The target is a WXG100 family type VII secretion target from Lentzea.

Target sequence: MTSAETSVTREGMARAADRMEATLRRVQSERGDVERSVTTLFGSFTGGAATTYRQAMNGWYNNVQEIENALSDMIRIMREGSQTVAKSAADTEADAAEGAARITAGPVGLANL

Starting minibinder sequence: RRRRRRRLLRRLIRAFRRYEDSIAKNKRSFRLVYEAIEAVVESRDPGVSPSDREIAEEIYELMEEFLESIERALRWYREQLAAAA

This is the structural model for those sequences.
């Protein structure tokens, strides 16, 4: 029974949520960079081409908001799941600690293989 | 407990599908911006300067970095869900 060891453990879910939060922050920072450059562009860029470009960028902004919302939802759900697993993981902690002790008991004779 | 875990998983899958769908939309939006840049480059519109073209190109590069970031996260998350199945 290995399904709980890597992807559903409290630590694994929390680590995944942390990684997804880091992704969200990078995405938000990168969106900010785009917004700043667009603001600079439209300080001078005018005419029919500018109107077309602005419309395309507005569509992109709306879509980016959807992406950020989906990321936020996934993070929130993963955080909730981590808390739920932590409550039932009391029985599982002994198994995980036992496995870790076997791995970290090096230079256990088998590790010299 | 089992019912709560199943409901949590269904919610996660739905949020993940929205993320996937939003990335597909982002690629289409990105293509529309690319086409708008091409129109700017080919335009004889007096409102378009060489500086405007350079900034538009820079914006395109920033949007490429954005797309890479969201696709990298998608691949990682997809792998986590497959391992959980």
């Amino acid at each position: 029974m290995t399904s709980a060891e890597t992807s559903v453990t409290r630590e694994g879910m929390a680590r995944a949520a942390d990684r997804m939060e880091a992704t969200l922050r990078r995405v938000q920072s990168e969106r900010g960079d785009v917004e700043r450059s667009v603001t600079t562009l439209f300080g001078s860029f005018t005419g029919g081409a500018a109107t077309t470009y602005r419309q395309a960028m507005n569509g992109w902004y709306n879509n980016v908001q959807e992406i950020e919302n989906a990321l936020s939802d996934m993070i929130r759900i993963m955080r909730e799941g981590s808390q739920t697993v932590a409550k039932s993981a009391a029985d599982t902690e002994a198994d995980a600690a036992e496995g870790a002790a076997r791995i970290t008991a090096g230079p256990v004779g088998l590790a010299n293989l | 407990r089992r019912r709560r875990r199943r409901r949590l998983l269904r919610r996660l899958i739905r949020a993940f599908r929205r993320y996937e769908d939003s990335i597909a939309k982002n690629k289409r939006s990105f293509r529309l911006v690319y086409e708008a840049i091409e129109a700017v480059v080919e335009s004889r519109d007096p409102g378009v300067s060489p500086s405007d073209r350079e900034i538009a190109e820079e914006i395109y590069e920033l949007m490429e970095e954005f797309l890479e970031s969201i696709e990298r996260a998608l691949r990682w998350y997809r792998e986590q869900l497959a391992a959980a199945a």

All structures and outcomes here were predicted by computer, and none was measured in an experiment.

The first candidate changed the binder's tyrosine 19 to tryptophan, valine 48 to leucine, leucine 62 to aspartate and glutamate 65 to methionine. This form was predicted to grip the target less tightly, so the starting sequence remained the working design. Trp19, in the first helix, and Leu48, in the loop, kept their predecessors' partners, while Met65 found none. In the second helix, Leu62 had rested against target Asp33 and Val34, but Asp62 only grazed Val34. Trading a hydrophobic contact for a negative charge near another aspartate may have been costly.

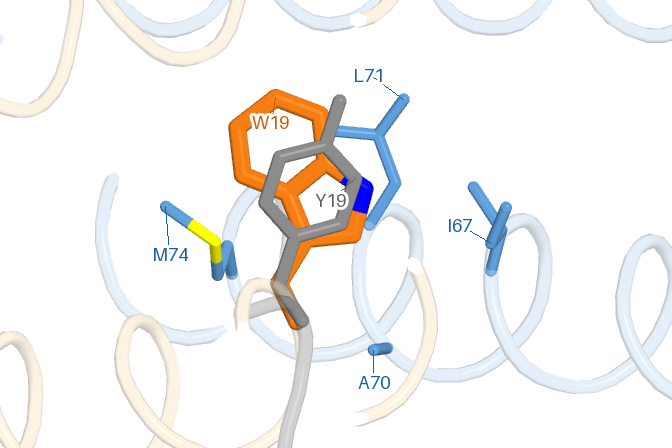
Tyrosine 19 to tryptophan beside target Ile67, Ala70, Leu71 and Met74, with the old side chain gray, the new one orange and target residues blue. Dashes in these pictures mark polar contacts in a single prediction; the discussion ignores those that don't recur across predictions.

Where leucine 8 to tyrosine, phenylalanine 16 to tryptophan, serine 22 to phenylalanine and leucine 62 to isoleucine were made, predicted affinity fell sharply. Tyr8, Phe22 and Ile62 reached additional target residues (Met13, Ala70 and Glu30, respectively), and Trp16 stayed on target Met74. However, the backbone hydrogen bond from position 22 to target Asn63 disappeared, and binder Ile59 left target Leu41. The larger rings may have disturbed the overall fit.

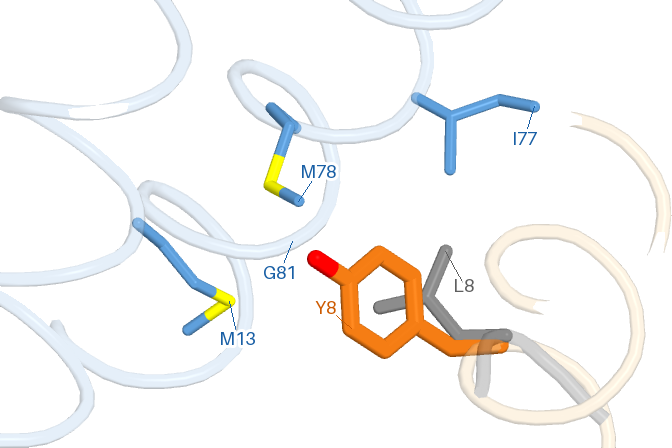
Leucine 8 to tyrosine, with the old binder laid onto the new pose, near target Met13, Ile77, Met78 and Gly81.

Changing arginine 11 to lysine and tyrosine 77 to arginine probably left the binder holding the target far less tightly. Lys11 still touched target Ile77 but lacked the salt bridge to target Glu80. Tyr77, late in the second helix, had lain against target Met20 and Met74, whereas Arg77 made no lasting contact. Methionines offer a charged group little, though either loss could have mattered.

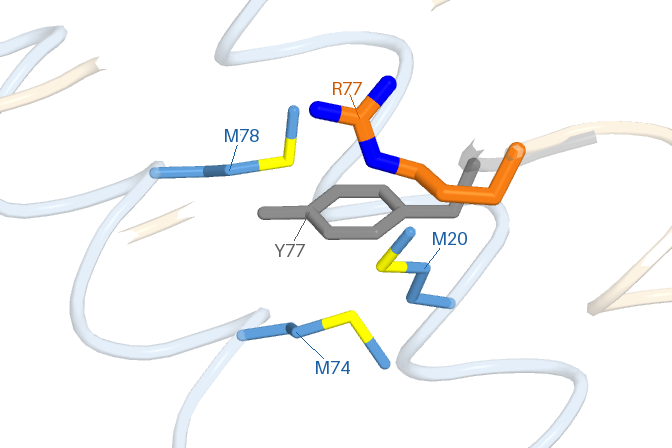
Tyrosine 77 to arginine near target Met20, Met74 and Met78.

Compared with the working design, the candidate carrying arginine 5 to phenylalanine, leucine 12 to phenylalanine, serine 22 to alanine and methionine 63 to phenylalanine showed a loss of predicted affinity. Phe5 reached target Ala96, Phe12 added target Met20 and Met74 to leucine's Ile77 and Met78, and Phe63 kept methionine's partners. Against this, Ala22 lost the backbone hydrogen bond to target Asn63, and binder Ile70 left target Ile67. These losses may have outweighed the new hydrophobic contacts.

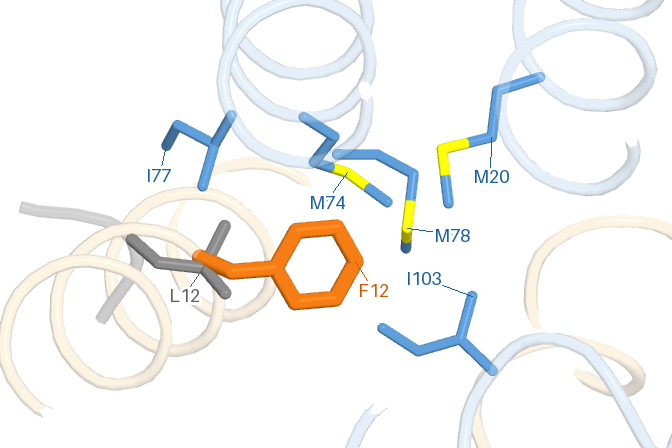
Leucine 12 to phenylalanine with target Met20, Met74, Ile77, Met78 and Ile103.

The form with leucine 8 to arginine and leucine 62 to arginine was predicted to hold the target less tightly. Arg8 gave up target Ile77, and Arg62 exchanged its contact with target Val34 for a salt bridge to target Asp33. Nearby, binder Ile59 and Met63 lost target Leu41 and Val34, respectively. An exposed salt bridge competes with water and may have been poor compensation.

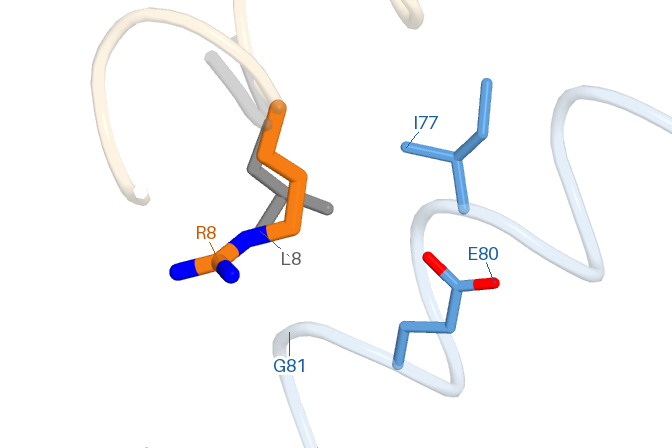
Leucine 8 to arginine near target Ile77, Glu80 and Gly81.

With serine 22 to lysine and valine 33 to phenylalanine, predicted affinity dropped steeply. Lys22 formed a salt bridge with target Glu66 but lost the backbone hydrogen bond to target Asn63. Val33 had sat against target Ala56 and Met57, while Phe33 met Met57 and Trp60. The binder shifted, and its Arg18 lost a salt bridge to target Asp73, suggesting that the longer side chains did not fit the original arrangement.

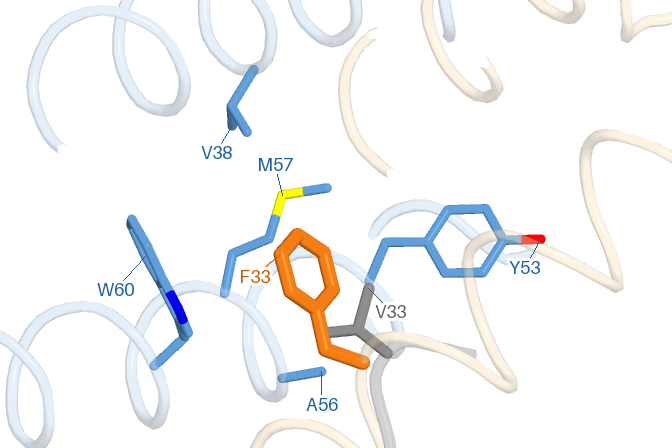
Valine 33 to phenylalanine among target Val38, Tyr53, Ala56, Met57 and Trp60.

Replacing leucine 32 with tyrosine and isoleucine 59 with leucine probably left the binder attached much less tightly. Position 32 only brushed target Ala56 in either form. Ile59, in the second helix, had touched target Ser37, Val38, Leu41 and Met57, and Leu59 swapped Leu41 and Met57 for Val34 and Tyr53. Leucine and isoleucine differ in where they branch, so this site may be sensitive to shape, although Tyr32 could not be excluded as a cause.

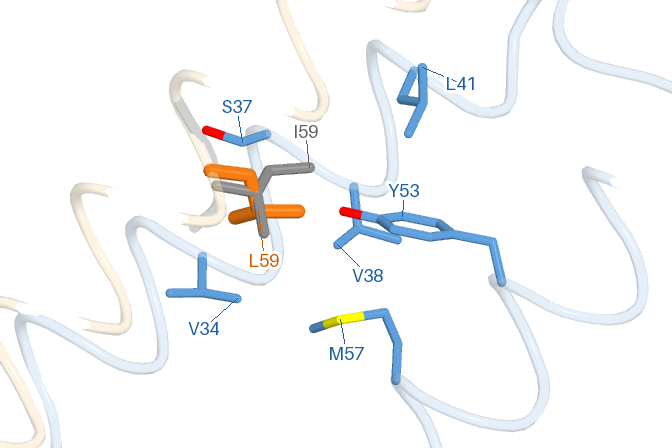
Isoleucine 59 to leucine among target Val34, Ser37, Val38, Leu41, Tyr53 and Met57.

Relative to the working design, the binder carrying leucine 12 to arginine and tyrosine 19 to arginine showed a large loss of predicted affinity. Arg12 lost target Met78. Tyr19 had covered target Ile67, Ala70, Leu71 and Met74, but Arg19 abandoned Ile67 and Leu71, pairing with target Asp73 while approaching the like charge of target Arg76. The binder moved, plausibly because this hydrophobic surface accommodated charges poorly.

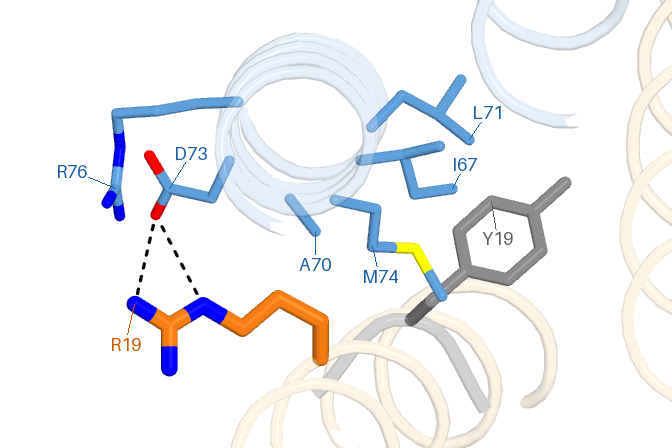
Tyrosine 19 to arginine with target Ile67, Ala70, Leu71, Asp73, Met74 and Arg76.

The form with lysine 25 to glutamine and phenylalanine 66 to tyrosine was predicted to grip the target about as tightly, and was not kept. Gln25 traded a salt bridge with target Glu66 for contact with target Asn63. Tyr66 retained target Val27, Trp60 and Val64, exchanged Glu30 and Ile67 for Arg31, and hydrogen-bonded to target Glu68. The gains and losses may have cancelled, or each may have been small.

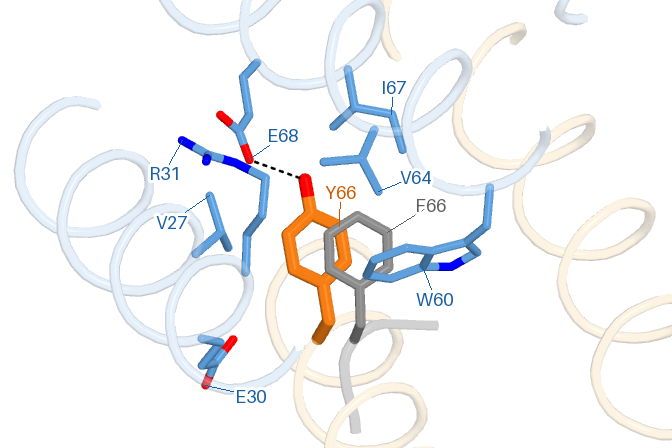
Phenylalanine 66 to tyrosine with target Val27, Glu30, Arg31, Trp60, Val64, Ile67 and Glu68.

Where leucine 12 to valine and asparagine 26 to serine were made, modelled affinity slipped. Both shortened side chains in the first helix. Val12 kept target Met78 but no longer reached target Ile77. Asn26 had hydrogen-bonded to target Asn63 and leaned on target Ile67, whereas Ser26 merely skimmed them. Serine is also polar, but it probably lacked the reach of asparagine's amide.

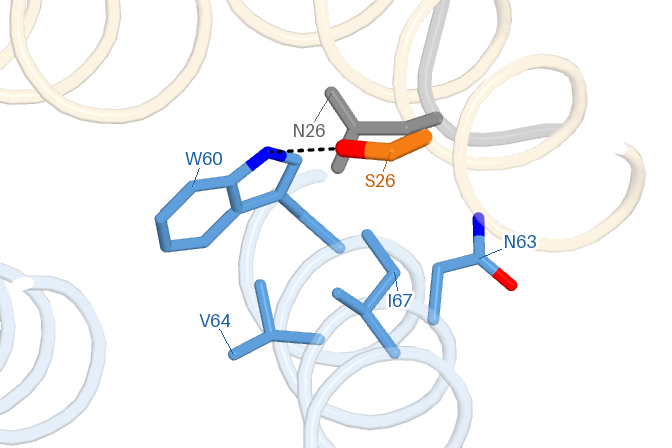
Asparagine 26 to serine near target Trp60, Asn63, Val64 and Ile67.

Together, leucine 12 to phenylalanine, alanine 15 to leucine, leucine 32 to methionine and phenylalanine 66 to methionine probably left the binder holding on far less tightly. This time Phe12 reached only target Ile77 and Met78. Leu15 met target Ile77 instead of Met74, and binder Arg11 lost Ile77, hinting at crowding. Met32 made no stable contact, and Met66 kept most of the ring's partners. No single replacement clearly explained so large a decline.

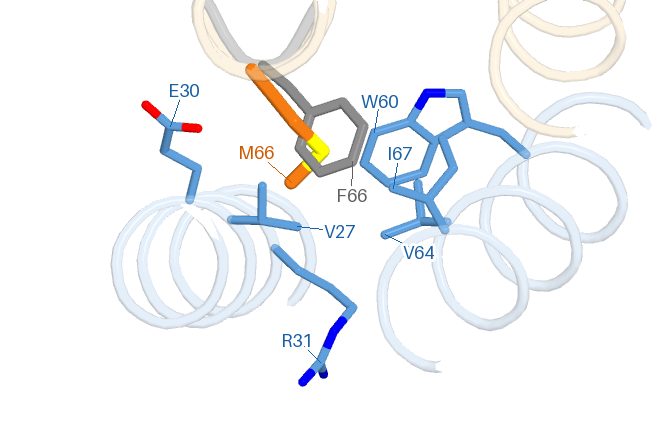
Phenylalanine 66 to methionine with target Val27, Glu30, Arg31, Trp60, Val64 and Ile67.

Compared with the working design, the candidate bearing phenylalanine 30 to tryptophan, aspartate 52 to tyrosine, glutamate 58 to tryptophan and leucine 62 to methionine showed a large loss of computed affinity. Trp30 settled against target Trp60, which binder Ser29 then left. Tyr52 kept target Leu41 and Phe45 but redirected its hydrogen bond to the backbone of target Ser44. Trp58 hardly engaged the target, and Met62 swapped target Asp33 for Glu30. These modest changes did not account well for the result.

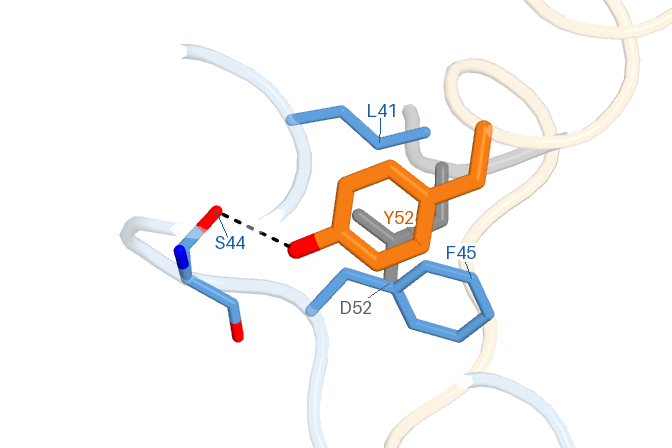
Aspartate 52 to tyrosine beside target Leu41, Ser44 and Phe45.

The form with leucine 12 to phenylalanine and serine 29 to lysine was predicted to grip the target more tightly, and it became the working design. Phe12 spread across target Met20, Met74, Ile77 and Met78, whose flexible, nonpolar side chains suit an aromatic ring. Ser29 had touched only target Trp60, while the longer Lys29 also lay along Gly59 and Asn63. Phe12 had appeared in weaker candidates too, so any benefit depended on its companions, and neither replacement could be credited alone.

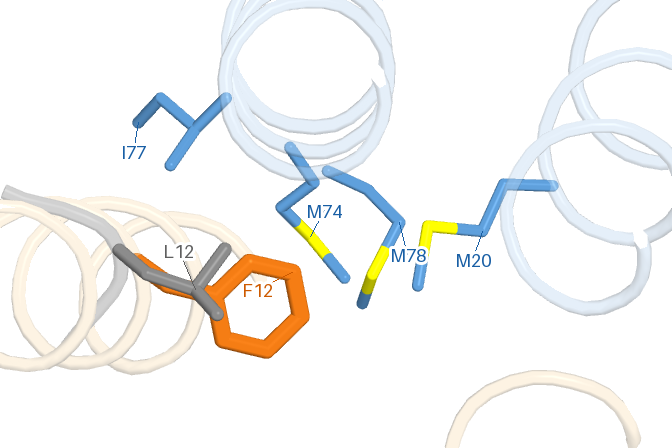
Leucine 12 to phenylalanine with target Met20, Met74, Ile77 and Met78.

When isoleucine 37 to leucine, glycine 47 to alanine, methionine 63 to tyrosine and glutamate 65 to valine were added, predicted affinity fell steeply. Leu37 stayed on target Tyr53, Ala47 in the loop had no lasting partner, and Val65 touched target Glu30. Met63 had nestled among target Val34, Met57 and Trp60, but Tyr63 kept only Trp60, and binder Ile59 also lost Met57. A rigid ring with a polar tip may have fitted this hydrophobic site poorly.

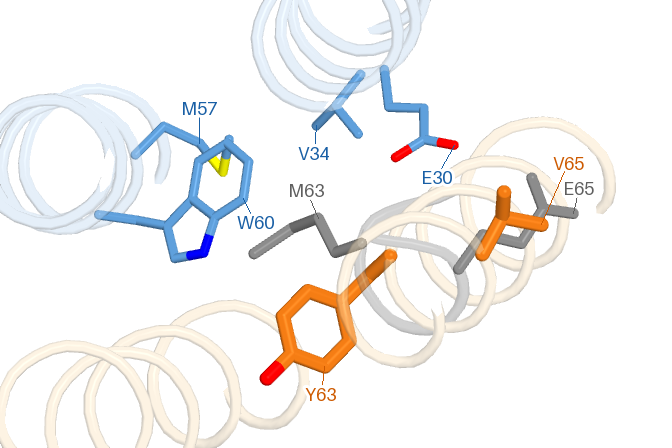
Methionine 63 to tyrosine and glutamate 65 to valine near target Glu30, Val34, Met57 and Trp60.

Changing lysine 25 to glutamine, alanine 56 to methionine, phenylalanine 66 to tyrosine and tyrosine 77 to leucine probably left the binder holding the target more tightly, and all four were carried forward. Ala56 had scarcely reached target Tyr53, whereas Met56 contacted target Leu41, Phe45 and Tyr53, apparently filling a hydrophobic gap. Leu77 kept target Met20 and Met74 but lost Leu71 and a hydrogen bond to Thr23. Gln25 again gave up its salt bridge, and Tyr66 again bonded to target Glu68. That pair had been neutral earlier, making Met56 a plausible but unproven source of the gain.

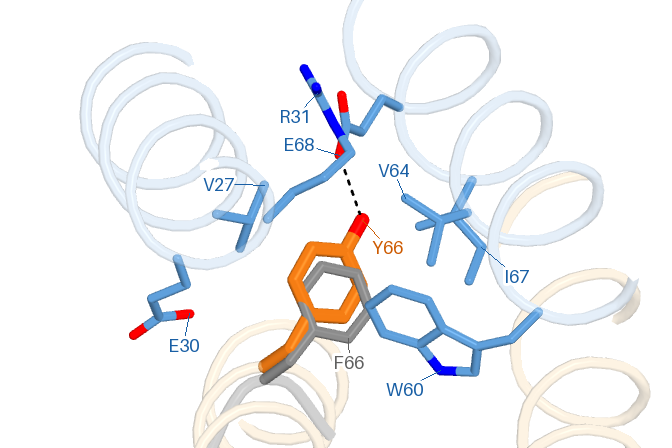
Phenylalanine 66 to tyrosine among target Val27, Glu30, Arg31, Trp60, Val64, Ile67 and Glu68.

Against the new working design, the binder carrying serine 22 to histidine, lysine 29 to arginine, glutamate 65 to arginine and tyrosine 66 to serine showed essentially no change in predicted affinity, and was set aside. His22 preserved the backbone hydrogen bond to target Asn63, and Arg29 kept lysine's partners. Ser66 surrendered the ring's contacts and the bond to target Glu68. Arg65 removed a like-charge pairing with target Glu30, which may have compensated, or the ring may have mattered less than its contacts suggested.

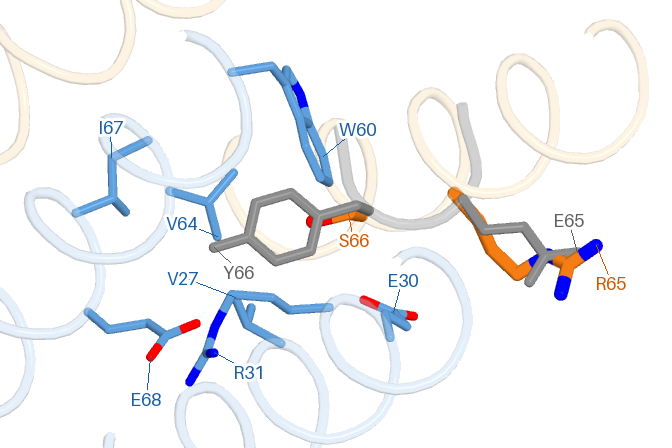
Tyrosine 66 to serine and glutamate 65 to arginine near target Val27, Glu30, Arg31, Trp60, Val64, Ile67 and Glu68.

The form with phenylalanine 16 to glutamate, valine 48 to alanine, glutamate 58 to aspartate and leucine 77 to isoleucine was predicted to grip about as tightly, leaving the working design unchanged. Glu16 still touched target Met74, Ala48 target Phe45, and Ile77 both target Met20 and Met74. The shorter Asp58 lost a hydrogen bond to target Ser37. With the nonpolar contacts preserved, that bond seemed dispensable.

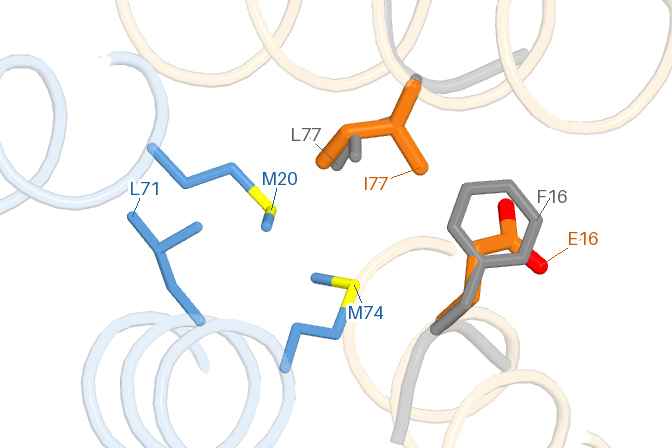
Leucine 77 to isoleucine and phenylalanine 16 to glutamate near target Met20, Leu71 and Met74.

Where aspartate 52 to asparagine and arginine 78 to lysine were made, predicted affinity was preserved, and neither replacement was adopted. Asn52, at the start of the second helix, kept the contacts with target Leu41 and Phe45 and the hydrogen bond to target Ser44. Shape and hydrogen bonding therefore appeared to matter more than charge here. Position 78 stayed clear of the target in both forms.

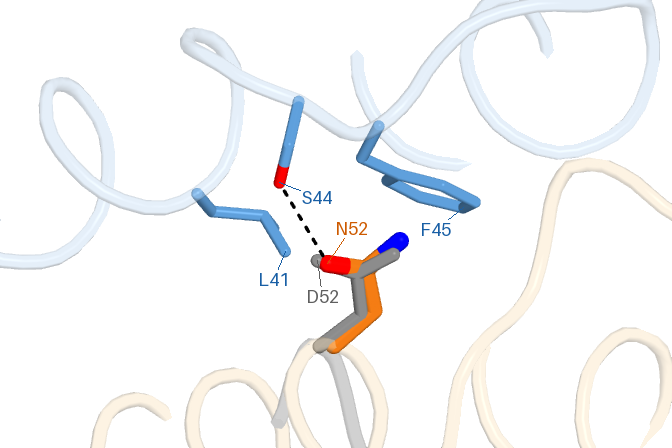
Aspartate 52 to asparagine beside target Leu41, Ser44 and Phe45.

Introducing alanine 15 to leucine, lysine 29 to aspartate, aspartate 45 to tyrosine and glycine 47 to lysine probably left the binder attached far less tightly. Leu15 pressed against target Asp73, Met74 and Ile77, while binder Phe12 lost Ile77 and binder Phe16 lost Met74, again suggesting crowding. Asp29 kept target Trp60 but fell short of Gly59 and Asn63. In the loop, neither Tyr45 nor Lys47 found a lasting partner.

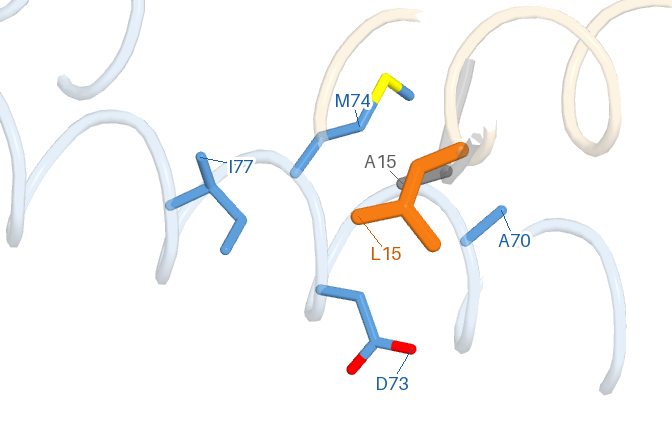
Alanine 15 to leucine near target Ala70, Asp73, Met74 and Ile77.

The best design overall thus combined leucine 12 to phenylalanine, lysine 25 to glutamine, serine 29 to lysine, alanine 56 to methionine, phenylalanine 66 to tyrosine and tyrosine 77 to leucine. It had a confidently modelled interface and was predicted to bind more tightly than the starting design.

Final sequence: RRRRRRRLLRRFIRAFRRYEDSIAQNKRKFRLVYEAIEAVVESRDPGVSPSDREIMEEIYELMEEYLESIERALRWLREQLAAAA

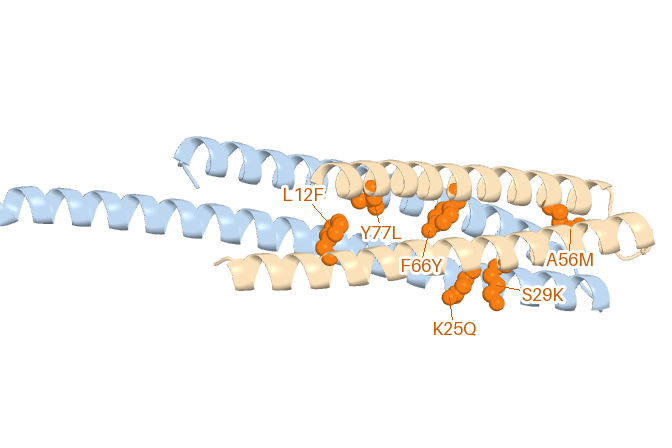
The whole final complex, with the target pale blue, the binder pale orange and side chains that differ from the start as orange spheres.

Although replacements were always tested in groups, the predictions favored hydrophobic coverage along both binder helices. Binder Phe12, Tyr19 and a leucine or isoleucine at 77 covered the surface around target Met20, Ile67, Met74 and Met78. Binder Val33, Met56, Ile59, Leu62 and Met63 covered the stretch around target Val34, Leu41, Phe45, Tyr53 and Trp60. Between these patches, the predictions favored hydrogen bonds from binder positions 22 and 26 to target Asn63, and a long lysine or arginine at 29 beside target Trp60. Binder Arg11 and Arg18 supplied salt bridges to target Glu80 and Asp73, and either aspartate or asparagine served at 52. Positions 16, 48 and 66 tolerated quite different side chains in some combinations.

The predictions argued against charges at binder positions 8, 12, 19, 62 and 77, extra bulk at 15, rings at 33 and 63, and shorter side chains at 12, 26 and 29. They generally favored filling hydrophobic gaps without displacing neighbors over gaining a salt bridge at the expense of an existing fit.